# Antibody Fv variants against a cyanobacterial XRE family regulator

The target was an XRE family transcriptional regulator from Cyanophyceae.

Target sequence: MIDSKPLSTQYINDVLSRQPLEPLEYCQRWVEIPPEERGYRKACIAALAEATALSPRTINDWGANFERRPDHVLHVLRMADMLNQIRKIVLPPDYPQK

Starting heavy (HC) and light (LC) chains, each numbered sequentially: VH: EVQLVQSGAEVKKPGASVKVSCKASGYNFEAFAIYWVRQAPGQGLEWIGEIDPLDGETNFNEKFKSRATLTVDTSTSTAYLELSSLRSEDTAVYYCARLEFESYWGQGTLVTVSS VL: DIQMTQSPSSLSASVGDRVTITCKASQNVRRRLAWFQQKPGKAPKGLIRSANKLYSGVPSRFSGSGSGTDFTLTISSLQPEDFATYYCQQDRSAPVTFGQGTKVEIK

This is the structural model for those sequences.
């Protein structure tokens, strides 16, 4: 099912200007587990590893809020964010996702 | 291909300990938790605990916490369950599993505890 | 601990039947509910996670529904390979707990 909520004007502007995207914000948008539930950090590490092609150990070393990440990662995460939005539009709602 | 391959069946006397291994392959071992679940003959499934191979963090069913030890060896991608002070009611098939996004189970290890 | 109670404990059904199994949690588990299938002498196999999401490779005749405390597994048209025991499982809070199982037998 395509999400019927419109994207905010600020989010659209950030995407169009290719603003960097912090790991925590990426996880808040794309990780389905709520932050307060069991397994949230593990799901975040898995999602970030998938998006960046980096090891889970490297991502875990970025700290509790992933604050020690390399700057180049922020652009990779913006591109992954854009790709995820495109997939929601292009793929059928029931298409298998990892 | 993801596989979890467990060590072979064990026969133990009451009071002994057992150590079951679970060798993972086909995926990044540190990315996913390993669950340990047992099933007594004719009974349902019982969670023993879980371990995160990334940092060794564990979470246990209180029933087993004083007797169970979960460890990993990341160099061999192997998880271990050690259960001490065995009793006859510990006779069961012991499984390791990776369950978070995809469901992969080891083949099970029968542990028989008898006098 | 959160207790998981399945109904029925067993049922007999024919190929082609619609089968419904229920699972009731003693406390709110939100959507942290999974369903597993187990055949004799085999390890369990995941069917459903997060109440209604199929594990990869699971046939679409399996579906799950519910949230909170009341959950349902449905097999829309039972196949010969579906005769097994089914377990629900919550993982919202430790200890992770399973239902007692529902055995689906051939009529």
């Amino acid at each position: 099912m395509i999400d019927s909520k419109p994207l905010s004007t600020q989010y659209i502007n950030d995407v169009l200007s290719r603003q960097p995207l912090e790991p925590l914000e990426y996880c808040q948008r794309w990780v389905e587990i709520p932050p307060e539930e069991r397994g949230y950090r593990k799901a975040c590490i898995a999602a970030l590893a998938e998006a960046t092609a980096l090891s889970p150990r490297t991502i875990n070393d970025w700290g509790a809020n992933f604050e020690r990440r390399p700057d180049h990662v922020l652009h990779v995460l913006r591109m992954a964010d854009m790709l995820n939005q495109i997939r929601k539009i292009v793929l059928p709602p029931d298409y298998p996702q990892k | 291909e993801v596989q979890l391959v467990q060590s072979g069946a064990e026969v133990k006397k009451p009071g002994a300990s057992v150590k079951v291994s679970c060798k993972a392959s086909g995926y990044n071992f540190e990315a996913f938790a390993i669950y340990w679940v047992r099933q007594a003959p004719g009974q349902g499934l019982e969670w023993i605990g879980e371990i995160d191979p990334l940092d060794g963090e564990t979470n246990f069913n209180e029933k087993f916490k004083s007797r169970a030890t979960l460890t990993v060896d990341t160099s061999t991608s192997t998880a271990y369950l050690e259960l001490s002070s065995l009793r006859s009611e510990d006779t069961a098939v012991y499984y390791c599993a990776r369950l978070e996004f995809e469901s992969y189970w080891g083949q099970g290890t029968l542990v028989t505890v008898s006098s | 601990d959160i207790q998981m109670t399945q109904s029925p404990s067993s049922l007999s059904a024919s190929v082609g039947d619609r089968v419904t199994i229920t699972c009731k949690a003693s406390q709110n588990v939100r959507r942290r509910l999974a369903w597993f299938q187990q055949k004799p002498g085999k390890a369990p196999k995941g069917l459903i996670r997060s109440a209604n999401k199929l594990y990869s490779g699971v046939p679409s005749r399996f579906s799950g529904s519910g949230s909170g405390t009341d959950f349902t597994l449905t097999i829309s048209s039972l196949q010969p390979e579906d005769f097994a025991t089914y377990y629900c499982q919550q993982d919202r809070s430790a200890p992770v707990t399973f239902g007692q199982g529902t055995k689906v037998e051939i009529k």

All structures and binding outcomes here came from computation, and none from experiment.

## Round 1: HC L to M at position 54

Changing L to M at HC position 54, in CDR-H2, was predicted to weaken binding. Leucine had rested against target P56, R57 and N60. The methionine variant could not be placed reliably, so its contacts offered no explanation.

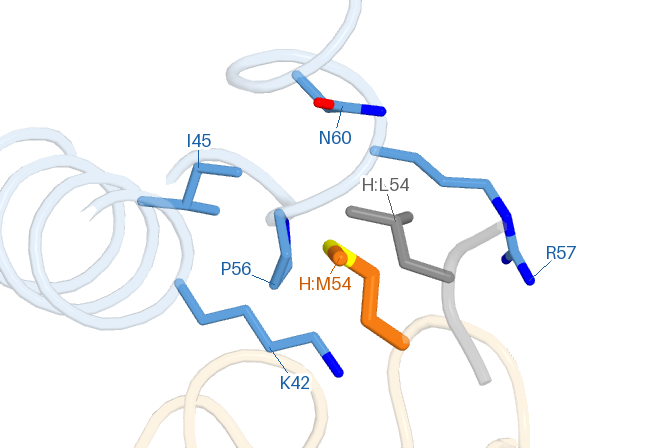
HC L to M at position 54 near target P56, R57 and N60, with the old side chain gray, the new one orange and target residues blue. Each close-up shows one of several predicted models, with close polar atoms joined by dashes; the discussion ignores those that don't recur across predictions.

## Round 2: HC L to H at position 54

With L to H at the same position, the Fv was predicted to bind more weakly. Its placement was again uncertain, but a polar ring may have suited the helical patch around target P56 less well than leucine.

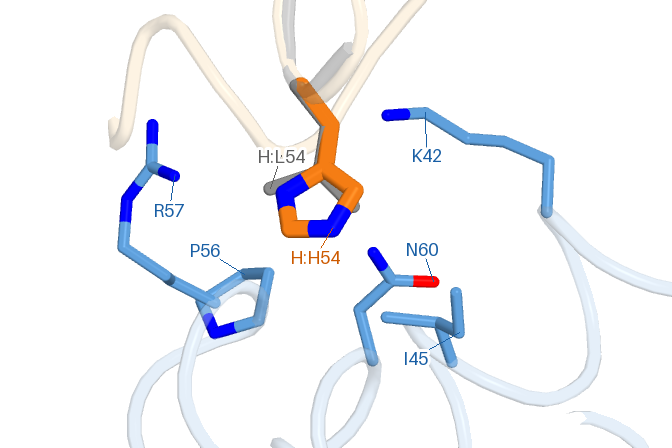
HC L to H at position 54, overlaid on the parent pose near target P56, R57 and N60.

## Round 3: LC R to G at position 30

The change from R to G at LC position 30, in CDR-L1, was predicted to be harmful. Arginine had formed salt bridges with target E36 and E37 and lain against the latter. No dependable pose emerged with glycine, which had no side chain to offer this acidic loop.

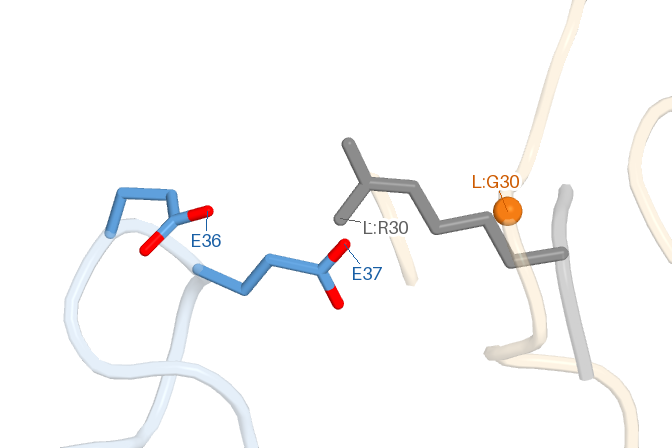
LC R to G at position 30, beside target E36 and E37.

## Round 4: LC R to S at position 32

Replacing R with S at LC position 32, also in CDR-L1, was inferior by the score. Arginine had paired with target E37 and hydrogen-bonded to the backbone of target R38, despite the nearby positive charge. The variant's pose was unresolved, but short, neutral serine probably could not maintain these links.

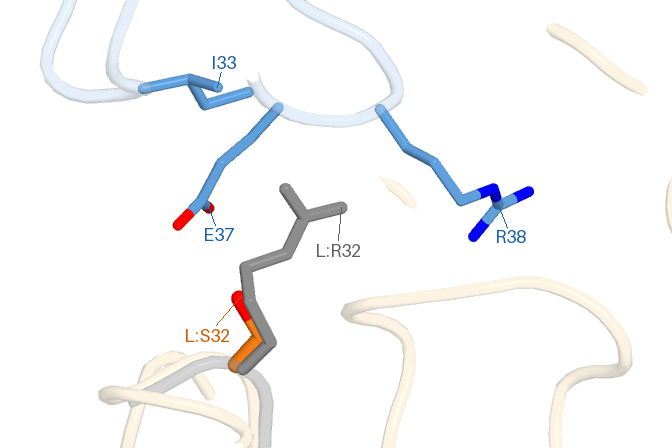
LC R to S at position 32, overlaid on the parent pose near target I33, E37 and R38.

## Round 5: HC E to Q at position 50

Changing E to Q at HC position 50, in CDR-H2, was predicted to weaken binding and left the pose uncertain. Glutamate had formed a salt bridge with target R38. Because glutamine has a similar shape but is neutral, the charge was probably what mattered.

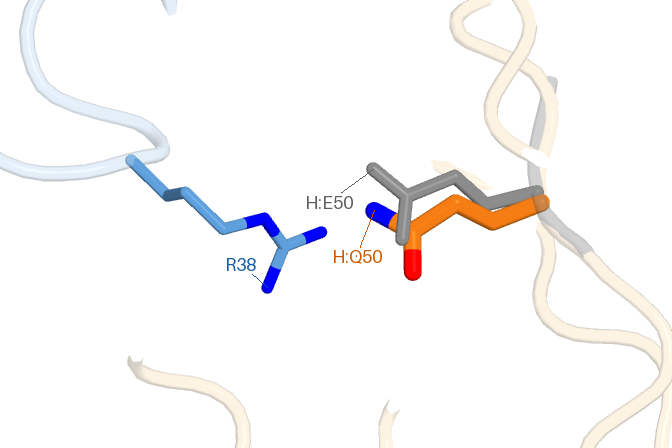
HC E to Q at position 50, overlaid on the parent pose beside target R38.

## Round 6: LC S to G at position 93

The change from S to G at LC position 93, in CDR-L3, was predicted to be harmless but brought no gain. Serine had only grazed target R38, and glycine made no lasting contact. The parent sequence was kept.

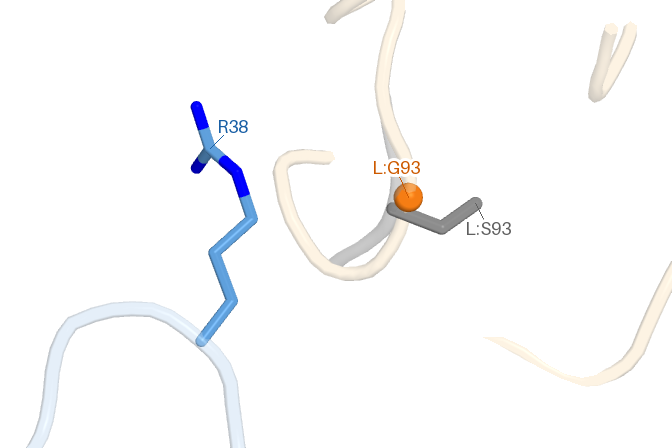
LC S to G at position 93, near target R38.

## Round 7: HC E to N at position 50

With E to N at HC position 50, the Fv was predicted to bind more weakly. Like glutamine, asparagine gave no reliable pose and could not form a salt bridge, supporting the inference that target R38 favored an acidic partner.

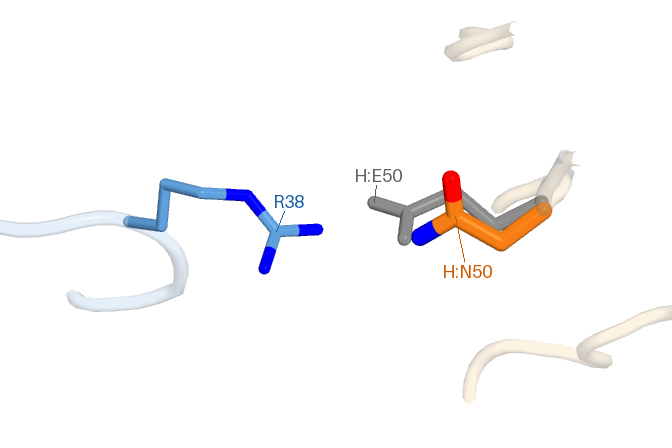
HC E to N at position 50, overlaid on the parent pose beside target R38.

## Round 8: HC D to Y at position 52

Changing D to Y at HC position 52, in CDR-H2, was predicted to strengthen binding, and Y52 entered the parent sequence. Aspartate had both touched target K42 and formed a salt bridge with it; tyrosine kept only the packing. HC E30 also lost its backbone hydrogen bond to that lysine.

However, HC A31 gained contact with target A46 and P56, and HC F32 with target A46. A ring against the lysine, together with closer nonpolar packing by CDR-H1, apparently outweighed the lost polar contacts.

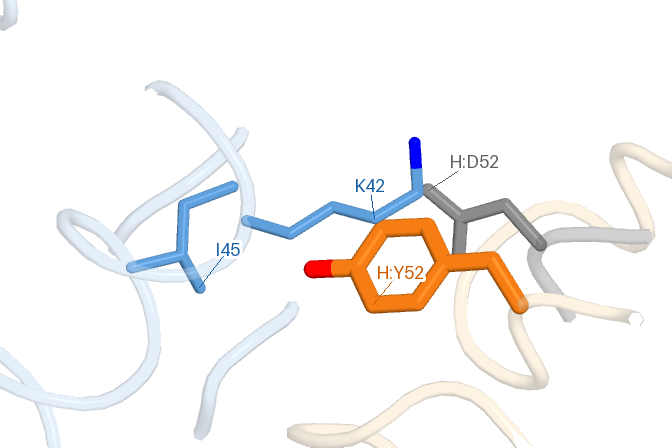
HC D to Y at position 52, beside target K42 and I45.

## Round 9: LC R to V at position 32

The change from R to V at LC position 32 was predicted to weaken binding greatly, and no trustworthy pose was found. Valine could replace neither the salt bridge to target E37 nor the hydrogen bond to the target R38 backbone. As with serine, arginine's reach and charge were probably missed.

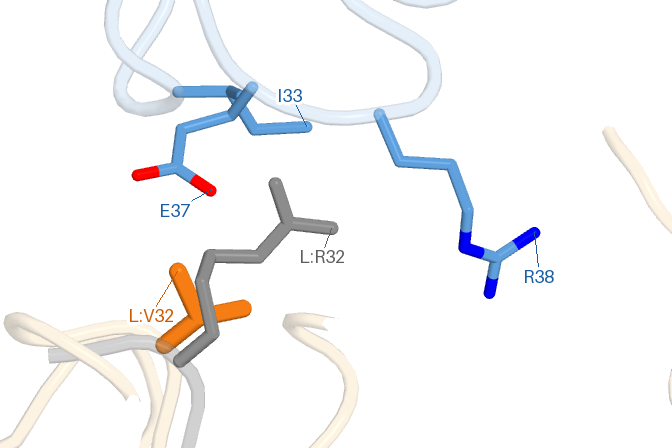
LC R to V at position 32, near target I33, E37 and R38.

## Round 10: LC R to S at position 49

Replacing R with S at LC position 49 was predicted to be harmful. Although in the framework, this arginine had formed a salt bridge with target E32. The variant could not be placed with confidence, but losing that pairing was a plausible cause.

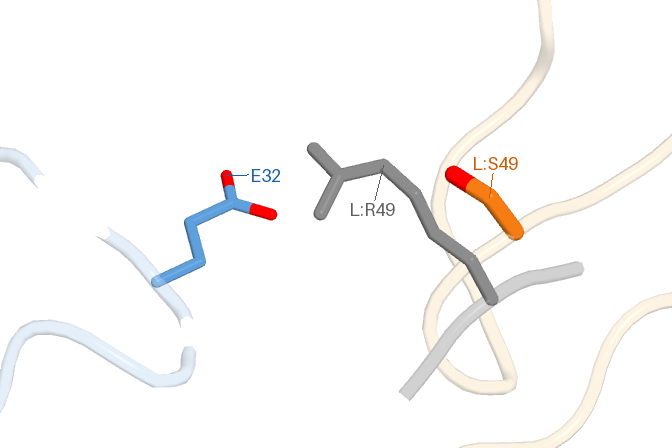
LC R to S at position 49, beside target E32.

## Round 11: HC Y to M at position 52

With Y to M at HC position 52, the Fv was predicted to bind far more weakly and had no settled pose. Hydrophobicity alone seemed insufficient against target K42: methionine offered neither the flat face of tyrosine nor the charge of the original aspartate.

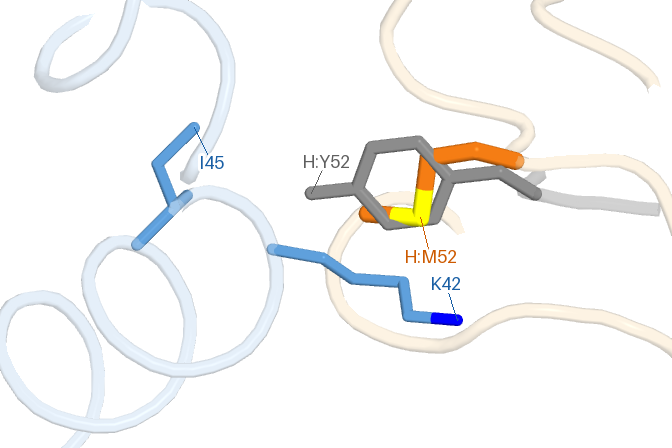
HC Y to M at position 52, near target K42 and I45.

## Round 12: HC A to D at position 33

The change from A to D at HC position 33, in CDR-H1, was superior by the score and was carried forward. Alanine had made no consistent contact, whereas aspartate lay against target K42 and formed a salt bridge with it. HC E57 lost its own salt bridge to that lysine, suggesting that D33 took over as a better-placed partner.

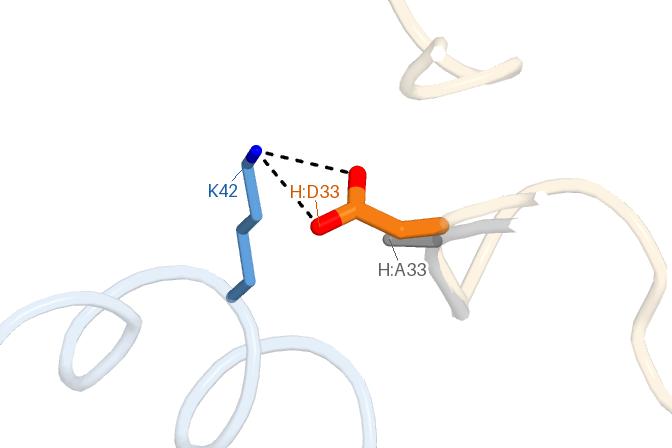
HC A to D at position 33, beside target K42.

## Round 13: HC E to L at position 100

Changing E to L at HC position 100, in CDR-H3, was predicted to strengthen binding greatly, and L100 joined the parent sequence. Glutamate had found no stable partner, while leucine packed against target A43. This nonpolar helical surface probably suited leucine better than a charge that is costly to remove from water.

Elsewhere, LC R30 regained its salt bridge to target E36, and LC K53 settled against target E32. Packing was lost between HC E30 and target P56, and between HC F101 and target E32.

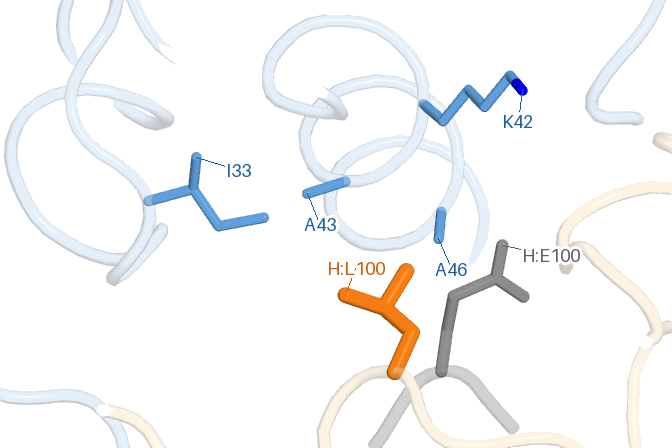
HC E to L at position 100, near target I33, K42, A43 and A46.

## Round 14: LC D to W at position 91

Replacing D with W at LC position 91, in CDR-L3, was predicted to be very harmful. Aspartate had made a backbone hydrogen bond with target R38; tryptophan instead leaned on target I33. HC D33 stopped packing against target K42, and LC R30 lost its salt bridge to target E36.

New contacts appeared between HC F32 and target E50, HC F101 and target A47, and LC S56 and target Q97. The bulky ring may have shifted the Fv, trading valuable contacts for lesser ones.

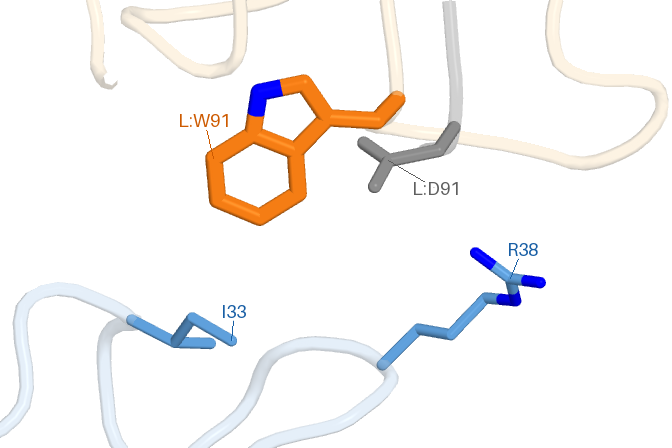
LC D to W at position 91, near target I33 and R38.

## Round 15: HC L to M at position 54

On the current parent sequence, L to M at HC position 54 was predicted to leave binding about the same, and it was not adopted. Like leucine, methionine packed against target P56, R57 and N60, with a backbone hydrogen bond to R57. HC E30, F32 and F101 gained contact with target P56, E50 and A47, respectively, without evident benefit. The changes adopted since round 1 may have made the interface more tolerant of methionine.

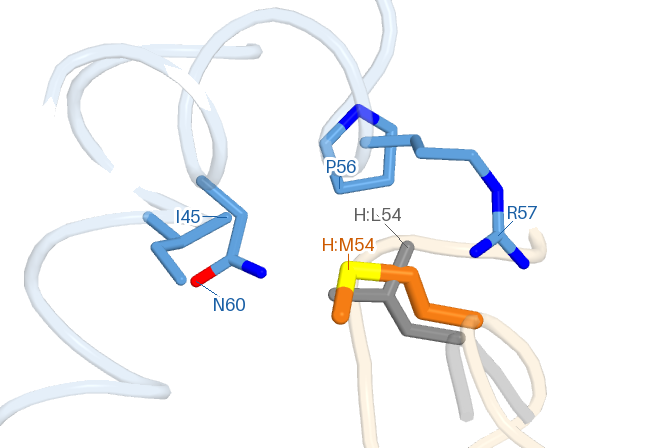
HC L to M at position 54, beside target I45, P56, R57 and N60.

## Round 16: HC G to D at position 56

The change from G to D at HC position 56, in CDR-H2, made little difference to the score and was not retained. Neither residue had a persistent contact with the target.

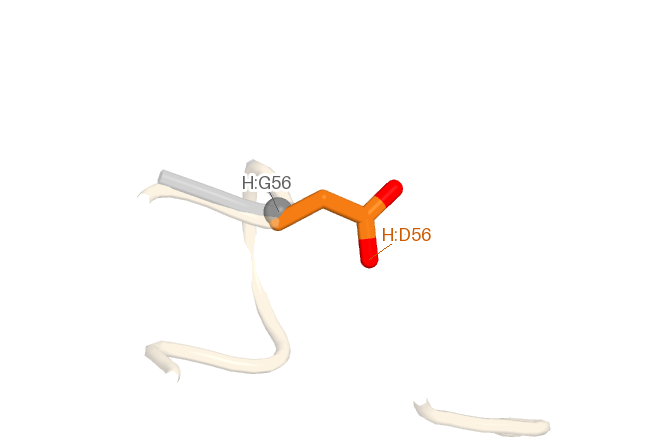
HC G to D at position 56, with no target residue close enough to draw.

## Round 17: LC Y to F at position 55

Changing Y to F at LC position 55, in CDR-L2, was predicted to be harmless, and the parent sequence was kept. Neither ring engaged the target steadily, and a new contact between HC F101 and target A47 brought no clear advantage.

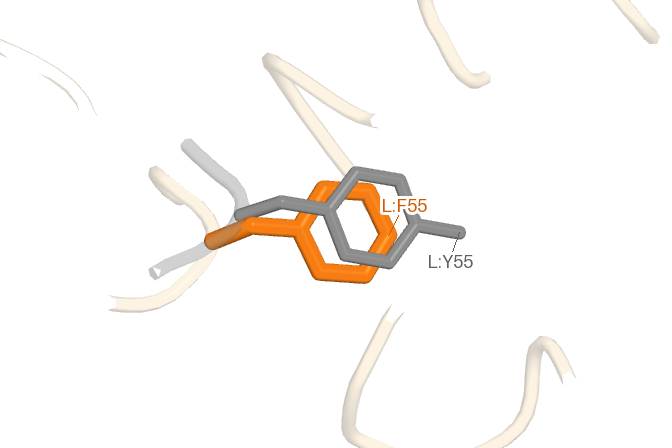
LC Y to F at position 55, with no target residue close enough to draw.

## The final design and the target's preferences

The best design came from round 13 and carried HC D33, Y52 and L100. It was predicted to bind far more tightly than the starting Fv, with a confidently modelled interface.

Final sequence: VH: EVQLVQSGAEVKKPGASVKVSCKASGYNFEAFDIYWVRQAPGQGLEWIGEIYPLDGETNFNEKFKSRATLTVDTSTSTAYLELSSLRSEDTAVYYCARLLFESYWGQGTLVTVSS VL: DIQMTQSPSSLSASVGDRVTITCKASQNVRRRLAWFQQKPGKAPKGLIRSANKLYSGVPSRFSGSGSGTDFTLTISSLQPEDFATYYCQQDRSAPVTFGQGTKVEIK

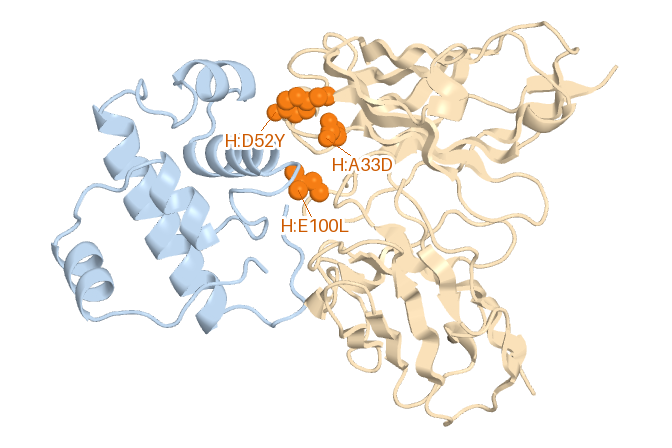
The final complex, with the target pale blue, the Fv pale orange and side chains differing from the start as orange spheres.

Along the target's charged loop, the predictions favored complementary charges: arginine at LC positions 30 and 32 for target E36 and E37, arginine at LC position 49 for target E32, and glutamate at HC position 50 for target R38. LC D91 also hydrogen-bonded to that arginine.

On the helices, they favored mainly nonpolar packing, with HC L100 and F101 against target A43, HC A31 and F32 against target A46, and HC L54 against target P56, R57 and N60. Target K42 was best served by a ring at HC position 52 together with an acid at HC position 33.

The predictions argued against neutralizing the loop's charged partners, and against tryptophan at LC position 91, methionine at HC position 52, histidine at HC position 54 and glutamate at HC position 100. Methionine at HC position 54 was at best tolerated, and the changes tried at HC position 56 and LC positions 55 and 93 made little difference.